# Nanobody side chains at the surface of a cupin barrel

The target is a Cupin 2 conserved barrel domain protein from the FCB group.

Target sequence: MDDVQVSAWKALPVVEPAPGMARRLMSGKQAMLAWFEFEPGARVPWHRHENEQFTYVLQGRLRLRIGEEPSREVVLAAGDVVCIPANVPHEAEALEATVSLDVFSPPRQDWLS

Starting nanobody, numbered sequentially along the chain: DVQLVESGGGLVQAGGSLRLSCAASGFTLSDYSTYWGRQAPGKGREWVSGIFHLLGHLAYASSVKGRFTISRDNAKNTLYLQMNNLKPEDTALYYCARPSDGPEESPYWGQGTQVTVSS

Here is the predicted structure of the unmutated complex.
Amino acid sequence: MDDVQVSAWKALPVVEPAPGMARRLMSGKQAMLAWFEFEPGARVPWHRHENEQFTYVLQGRLRLRIGEEPSREVVLAAGDVVCIPANVPHEAEALEATVSLDVFSPPRQDWLS
Amino acid sequence: DVQLVESGGGLVQAGGSLRLSCAASGFTLSDYSTYWGRQAPGKGREWVSGIFHLLGHLAYASSVKGRFTISRDNAKNTLYLQMNNLKPEDTALYYCARPSDGPEESPYWGQGTQVTVSS
Repeated sequence: MDDVQVSAWKALPVVEPAPGMARRLMSGKQAMLAWFEFEPGARVPWHRHENEQFTYVLQGRLRLRIGEEPSREVVLAAGDVVCIPANVPHEAEALEATVSLDVFSPPRQDWLS
Repeated sequence: DVQLVESGGGLVQAGGSLRLSCAASGFTLSDYSTYWGRQAPGKGREWVSGIFHLLGHLAYASSVKGRFTISRDNAKNTLYLQMNNLKPEDTALYYCARPSDGPEESPYWGQGTQVTVSS
């Protein structure tokens, strides 16, 4: 079975899912990596999904609001990481030009069509 | 000490061109996402164009696509913005910036260089 995938982020297709954002992804069967680039002020609106999410900021600052009652707010800078459990609602705003790597498990199927 | 020093601004007629430079010191430009922003009188700062770290992806605000070109010269540690087909609405103080080092810090940016476009 030839399910091995080898590529580079530069070679993977870029999608602009919202103003000021660029996304690239590589998905396996059980997990997905997503590379994000945010212009300052780019926003991911309040949402939730079944996928457990890790967000690792490589450069810049990403402000997150996570959860309801209590809601918590965190700012991730270079080197910071968060795990957002499945079905926990969240939103994000890039406070400056930001590069992040997200991991989703299971893969975001809504992004694979 | 991180420093960013912009130059190349001036007065230009609509349709003209200018090339801005941003000399960086205290850090290596290619290690950071670096960008140009601008601030028109009485308005907030507006992101104009950037080069994202690691992949080198170039991005432009929709208002300047096709007219402005960002570049950098790593040997000179200098970021550039070539501005063509300038319009009066491009009049602003132009500054370059790099990301902050921590979650509660502001980005580093220079004092800016004034671009004034007359109609």

Every structure and binding outcome here comes from prediction, and none has been measured.

## The binder loops facing target Glu37, Gln59 and Glu96

What does F52K, in the binder's CDR2 loop, do to the starting design? It makes a far poorer predicted binder. The original Phe52 rests against target Glu37, Phe38, Glu39, Ala97 and Val99, whereas the lysine variant cannot be placed reliably on the target. A positive charge might seem a good match for those glutamates, but the result suggests that this patch needs the broad face of a ring.

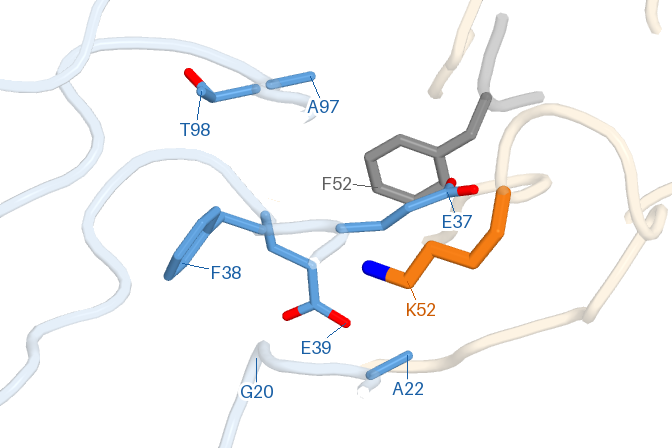
F52K near target Glu37, Phe38, Glu39 and Ala97, with the old side chain in gray, the new one in orange and target residues in blue. Dashes in these pictures mark polar contacts in a single prediction; the discussion ignores those that don't recur across predictions.

How does F52Y fare at the same position? Predicted binding is about the same, so the starting design remains the parent sequence, the best so far and the basis for the next round. Tyr52 keeps a ring against target Glu37, Phe38 and Val99, gives up Ala97, and hydrogen bonds to the backbone of Phe38 and Glu39. Those bonds may only repay the cost of taking a hydroxyl group out of water.

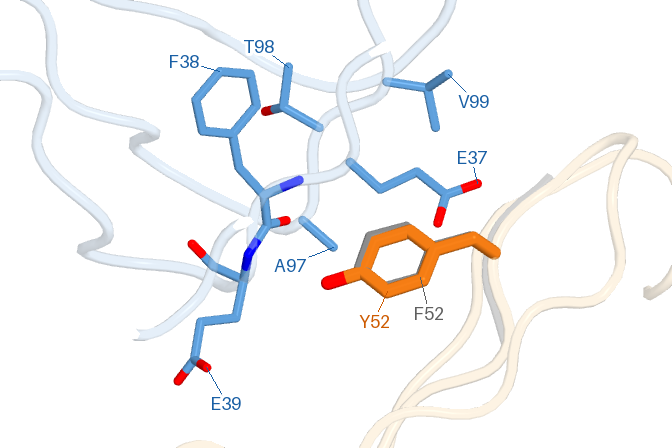
F52Y beside target Glu37, Phe38, Glu39 and Val99.

What happens with S100L, in CDR3? The modelled interface deteriorates sharply. Binder Ser100 hydrogen bonds to target Arg61 and Glu96, and its backbone also bonds to Glu96. With leucine, no dependable binding arrangement emerges. A bulkier side chain with no hydroxyl probably fits badly among these charged residues, though the swap cannot separate size from polarity.

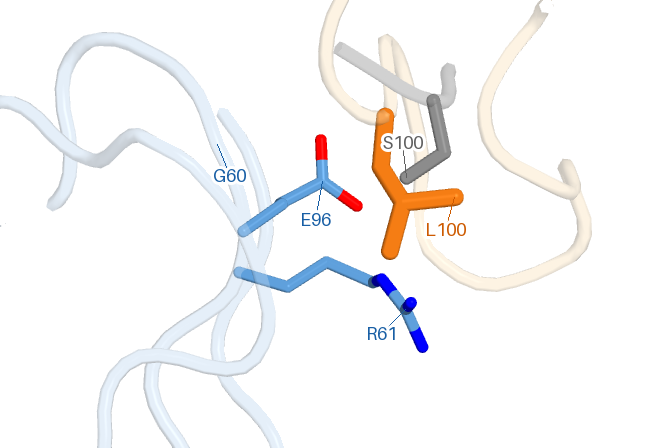
S100L laid onto the earlier design's pose, with target Gly60, Arg61 and Glu96.

And S33R, in CDR1? This variant is far less likely to bind, by the model. Binder Ser33 hydrogen bonds to target Gln59 through both its backbone and its side chain, while the arginine version finds no convincing position on the target. The likely difficulty is room, since a serine close enough to bond this way may leave little space for something so long.

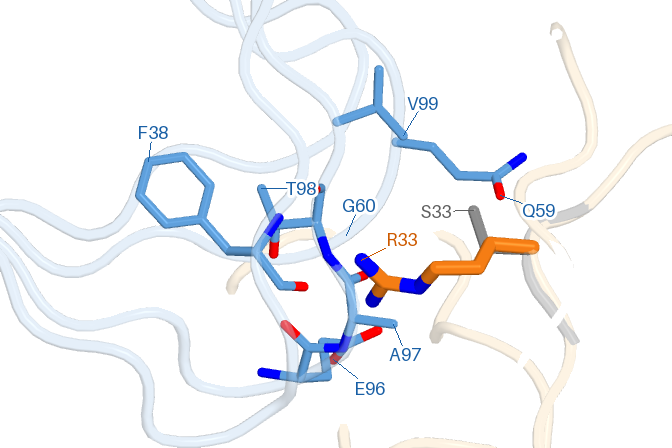
S33R superimposed on the earlier pose, near target Gln59, Gly60, Glu96 and Ala97.

Back in CDR2, what comes of F52H? It is predicted to weaken binding severely. The packing of binder Phe52 across target Glu37 to Glu39, Ala97 and Val99 gives way to a complex too uncertain to interpret. Histidine is aromatic, but smaller and more polar than phenylalanine or tyrosine, so having a ring is apparently not enough.

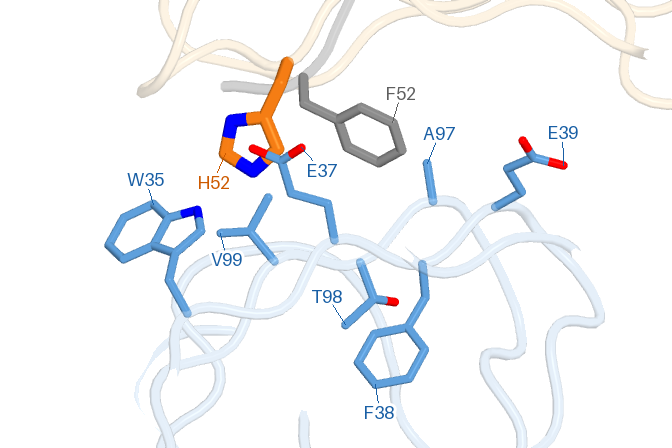
F52H overlaid on the earlier pose, with target Glu37, Phe38, Glu39 and Val99.

## CDR2 and CDR3, from target Trp35 to Ala77

What does H53W do, one step along CDR2? The modelled interface improves greatly, and this variant becomes the parent sequence. Binder His53 lay against target Gln59 alone. Trp53 keeps that contact and extends to target Leu58 and Val99. Its large indole ring plausibly covers hydrophobic surface that histidine could not reach, shielding it from water.

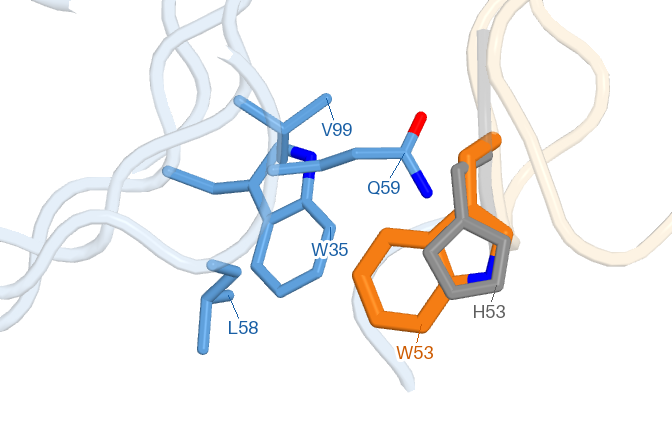
H53W among target Trp35, Leu58, Gln59 and Val99.

With Trp53 in place, how does F52N turn out? The result is a much poorer predicted binder. In the parent sequence, Phe52 still lies along target Glu37, Phe38 and Glu39, but with a small, polar asparagine the model loses confidence in the complex. The neighbouring tryptophan evidently cannot stand in for a large ring at position 52.

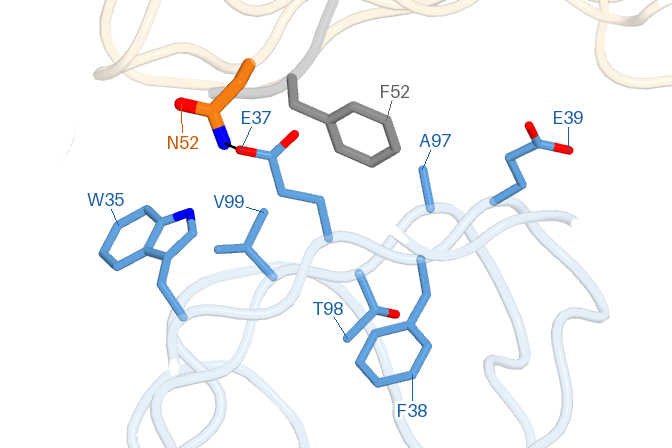
F52N with target Trp35, Glu37, Phe38 and Glu39.

What is the effect of G102D, in CDR3? It is predicted to diminish binding. Glycine and aspartate alike only graze target Arg61 and Ala77, and the contact changes appear elsewhere. Binder Ser100 loses its side-chain hydrogen bonds to target Arg61 and Glu96, although binder Phe52 regains contact with Ala97. Glycine may permit a loop shape that holds Ser100 in position.

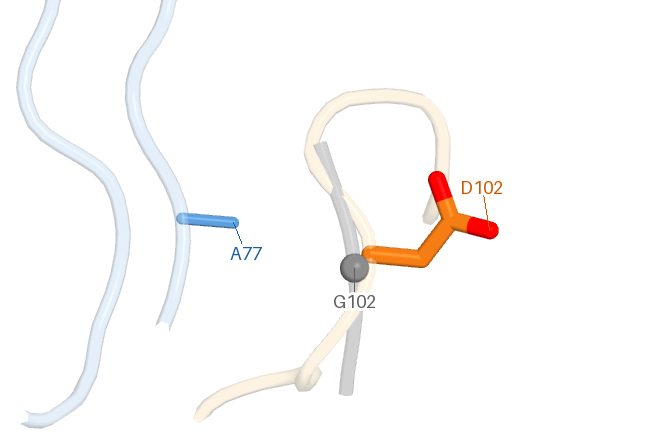
G102D next to target Ala77.

Does L54F, in CDR2, change the picture? The variant is about as likely to bind, by the model, and the parent sequence keeps its leucine. Either side chain leans on target Trp35. Framework residue Trp47 of the binder also picks up a hydrogen bond to target Glu39, with no clear overall benefit. Leucine seems to supply as much hydrophobic contact as this spot can use.

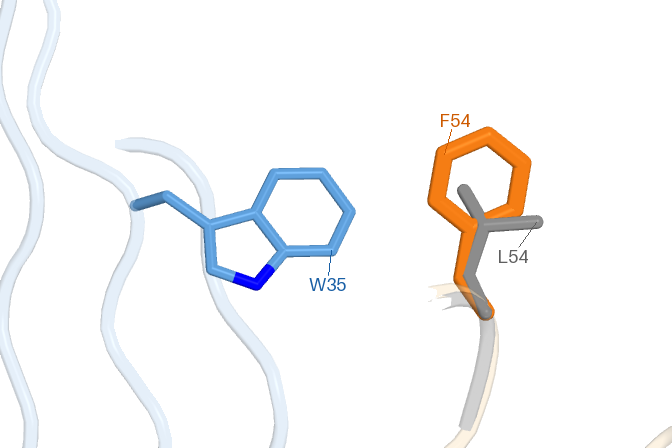
L54F alongside target Trp35.

## Around target Glu37, Leu58 and Asp80

What about H57R, further along CDR2? It is predicted to strengthen binding, and it joins Trp53 in the parent sequence. Binder His57 touched target Glu37 and hydrogen bonded to it. Arg57 forms a salt bridge with that glutamate and also lies against target Ala22. Arginine's reach and dependable positive charge probably suit the acidic partner better than histidine, which is mostly uncharged at neutral pH.

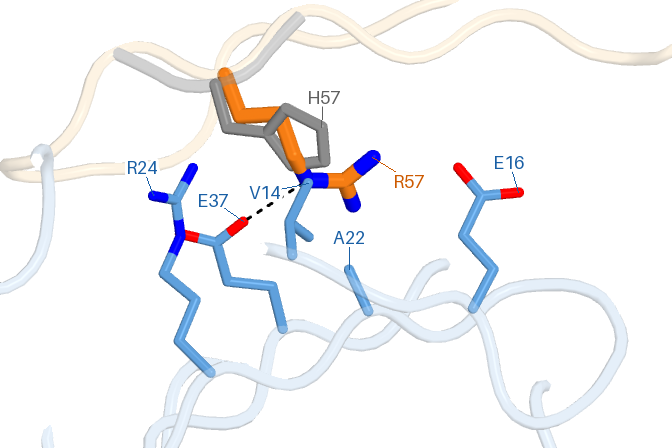
H57R near target Glu16, Ala22, Arg24 and Glu37.

How does CDR3 respond to P103R? This round yields a better predicted binder, and the swap is carried forward. Like the proline, Arg103 contacts target Val75 and Ala77 and bonds through its backbone to Arg61. It adds a salt bridge with target Asp80 and a hydrogen bond to the backbone of Val75.

Elsewhere, binder Trp47 gains a hydrogen bond to target Glu39, binder Pro99 eases off target Gln59, and binder Arg57 comes close to the similarly charged target Arg24. With so much shifting, the gain cannot be assigned to the salt bridge. Removing proline's constraint on the backbone could also matter.

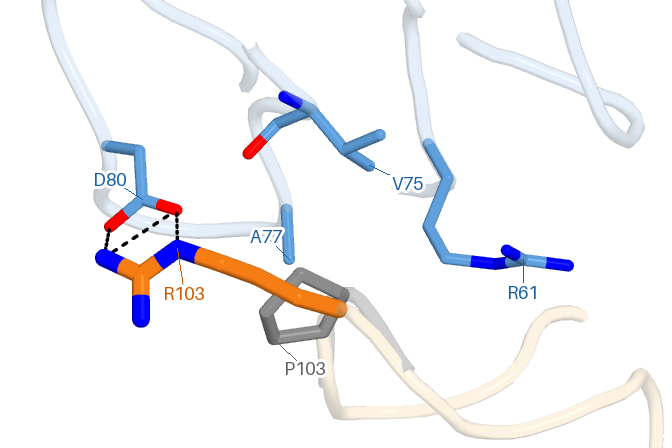
P103R with target Arg61, Val75, Ala77 and Asp80.

What follows from W53R, in CDR2? The modelled interface deteriorates, so the tryptophan stays. By now binder Trp53 spans target Trp35, Leu58, Gln59 and Val99, and arginine retains only Gln59, much as histidine did. Taken together, the variants suggest that this position earns its keep by covering the hydrophobic residues beside that glutamine.

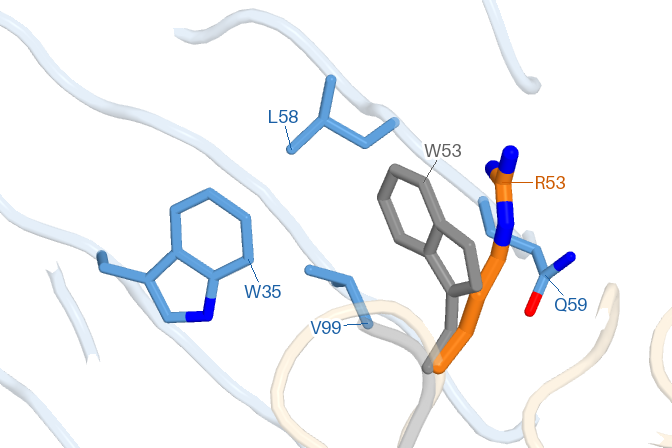
W53R beside target Trp35, Leu58, Gln59 and Val99.

What does reversing a CDR3 charge with R103D do? Predicted binding is essentially unchanged, and the parent sequence retains Arg103. Aspartate makes no lasting contact with the target, giving up arginine's interactions with Arg61, Val75, Ala77 and Asp80. Binder Ser100 also loses its hydrogen bond to target Arg61. The contacts do not explain this tolerance, which hints that the earlier gain owed more to replacing proline than to pairing charges.

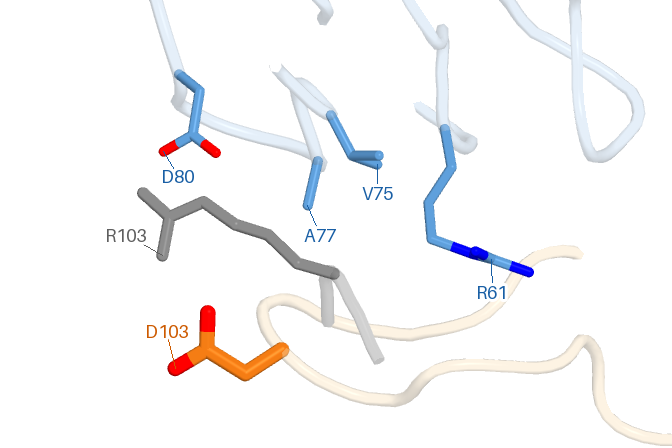
R103D near target Arg61, Val75, Ala77 and Asp80.

## CDR1 beside target Gln59

How does D31Q, in CDR1, compare with the parent sequence? The modelled interface holds steady, and the swap is not kept. Binder Asp31 hydrogen bonds to target Gln59 through its backbone, and Gln31 does the same. Lengthening the side chain and removing its charge leaves that main-chain interaction available.

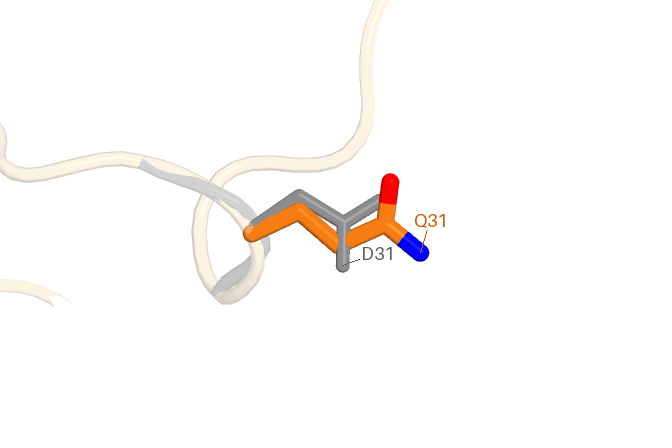
D31Q, with no target residue close enough to be drawn.

And the shorter amide, D31N? It is neither a better nor a poorer predicted binder, so Asp31 stays. Asparagine has nearly the shape of aspartate, which makes this a cleaner test of charge. The backbone bond to target Gln59 persists, and the negative charge appears to contribute little.

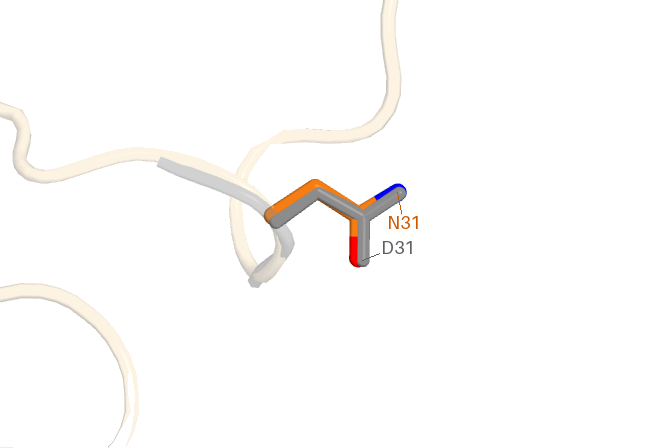
D31N on the binder, with no target residue within drawing range.

Where does D31S leave things? Once again predicted binding is about level, and the parent sequence is unchanged. The small serine preserves the same backbone bond to target Gln59. Among the polar residues tried here, the position of the main chain seems to count for more than the side chain it carries.

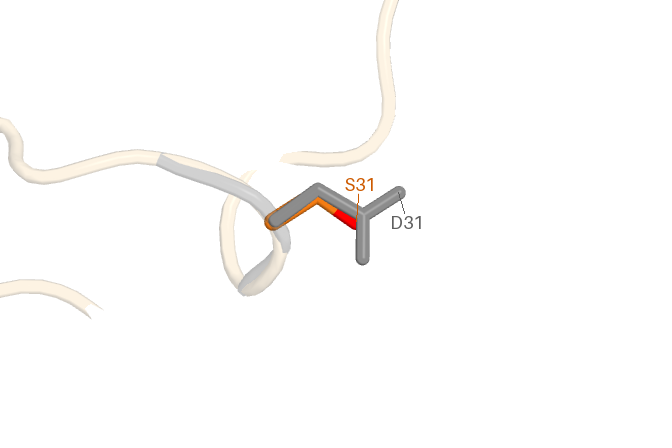
D31S in close-up, with no target residue near enough to show.

## Around target Glu96, Arg24 and Pro40

What does P99Q bring to CDR3? The variant is less likely to bind, by the model. Binder Pro99 only brushes target Gln59, Gly60, Glu96 and Ala97, while glutamine hydrogen bonds to Gln59 and presses against both it and Glu96. However, the hydrogen bonds from binder Trp47 to target Glu39 and from binder Ser100 to target Arg61 disappear. Proline's rigidity may support the loop here in a way that extra direct contact cannot replace.

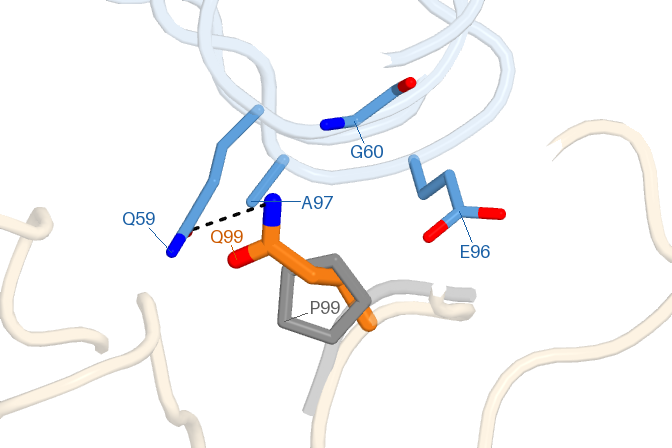
P99Q among target Gln59, Gly60, Glu96 and Ala97.

How does R57N play out in CDR2? It is predicted to weaken binding. Asn57 avoids the like-charge encounter with target Arg24, hydrogen bonds to Arg24 and Glu37, and rests against Glu37. But the salt bridge and the Ala22 contact are gone, as is the bond from binder Arg103 to the backbone of target Val75. Since histidine and asparagine both trail arginine, charge pairing with Glu37 is probably worth more than neutral hydrogen bonding.

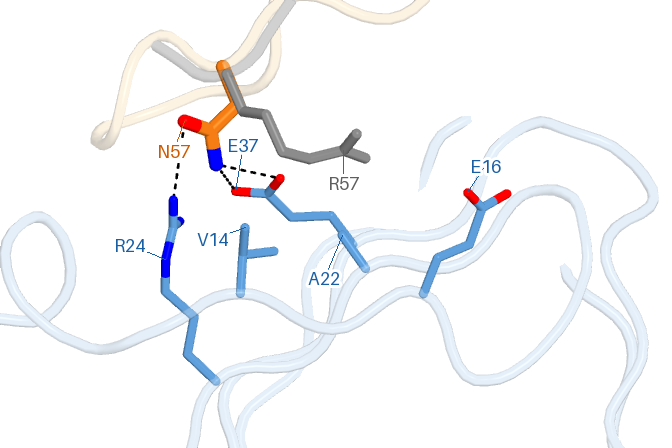
R57N with target Ala22, Arg24 and Glu37.

What happens when Y35R is made in CDR1? The modelled interface deteriorates badly, and the tyrosine is retained. Binder Tyr35 sits against target Pro40 and Ala97, whereas arginine leaves both and scarcely reaches Glu96. Binder Arg57 is no longer close to target Arg24, but that does not compensate. The nonpolar proline and alanine probably need a flat ring over them, which a flexible, charged chain cannot supply.

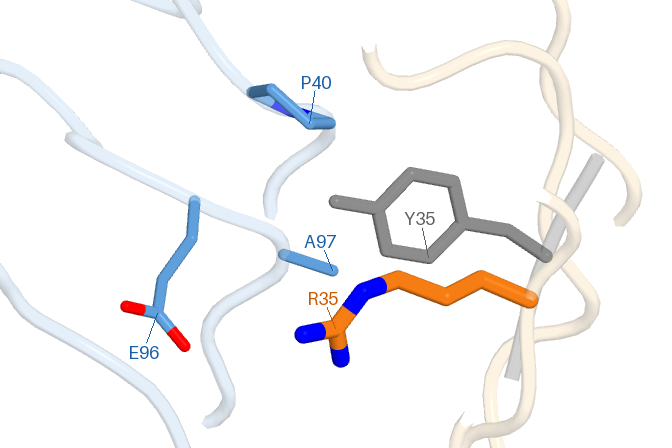
Y35R beside target Pro40, Glu96 and Ala97.

## The interface as a whole

The best design of the series carries H53W + H57R + P103R. It is a far better predicted binder than the starting nanobody, and its interface is modelled with confidence.

Final sequence: DVQLVESGGGLVQAGGSLRLSCAASGFTLSDYSTYWGRQAPGKGREWVSGIFWLLGRLAYASSVKGRFTISRDNAKNTLYLQMNNLKPEDTALYYCARPSDGREESPYWGQGTQVTVSS

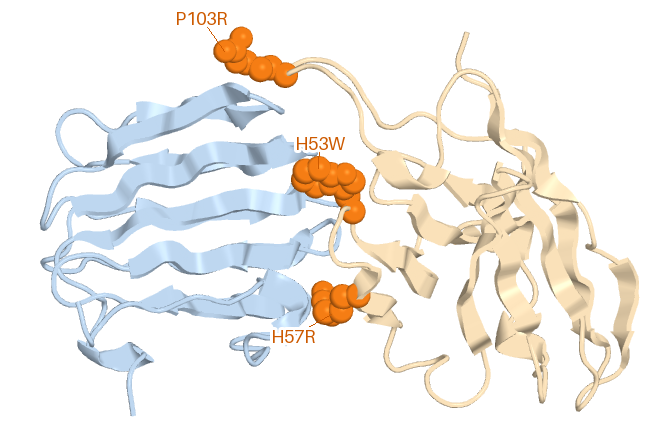
The whole final complex, with the target in pale blue, the binder in pale orange and the side chains changed by H53W + H57R + P103R as orange spheres.

Against this target, the predictions favor large aromatic side chains at binder positions 35, 52 and 53. Tyr35 covers target Pro40 and Ala97, and phenylalanine or tyrosine at 52 lies along target Glu37 to Glu39. Trp53, the source of the largest predicted gain, reaches target Trp35, Leu58, Gln59 and Val99. Beside it, leucine and phenylalanine serve about equally at 54. Binder Trp47 and Leu55 also contact the target, but neither is varied here.

Around those rings, the predictions favor arginine at binder position 57 to pair with target Glu37, and small serines at 33 and 100, facing target Gln59 and the Arg61 and Glu96 pair respectively. Binder Pro99 and Gly102 are preferred over the replacements tried, perhaps because they shape CDR3. Arginine improves on proline at 103, although aspartate does about as well as arginine, and position 31 accepts a range of polar residues.

The swaps to avoid, by the model, are those that trade the key rings for charged or smaller polar side chains, put bulk in place of either serine, or remove the charge at 57. Even on a surface this rich in glutamates, a positive charge is predicted to help only in particular places, and never where it displaces one of those large rings.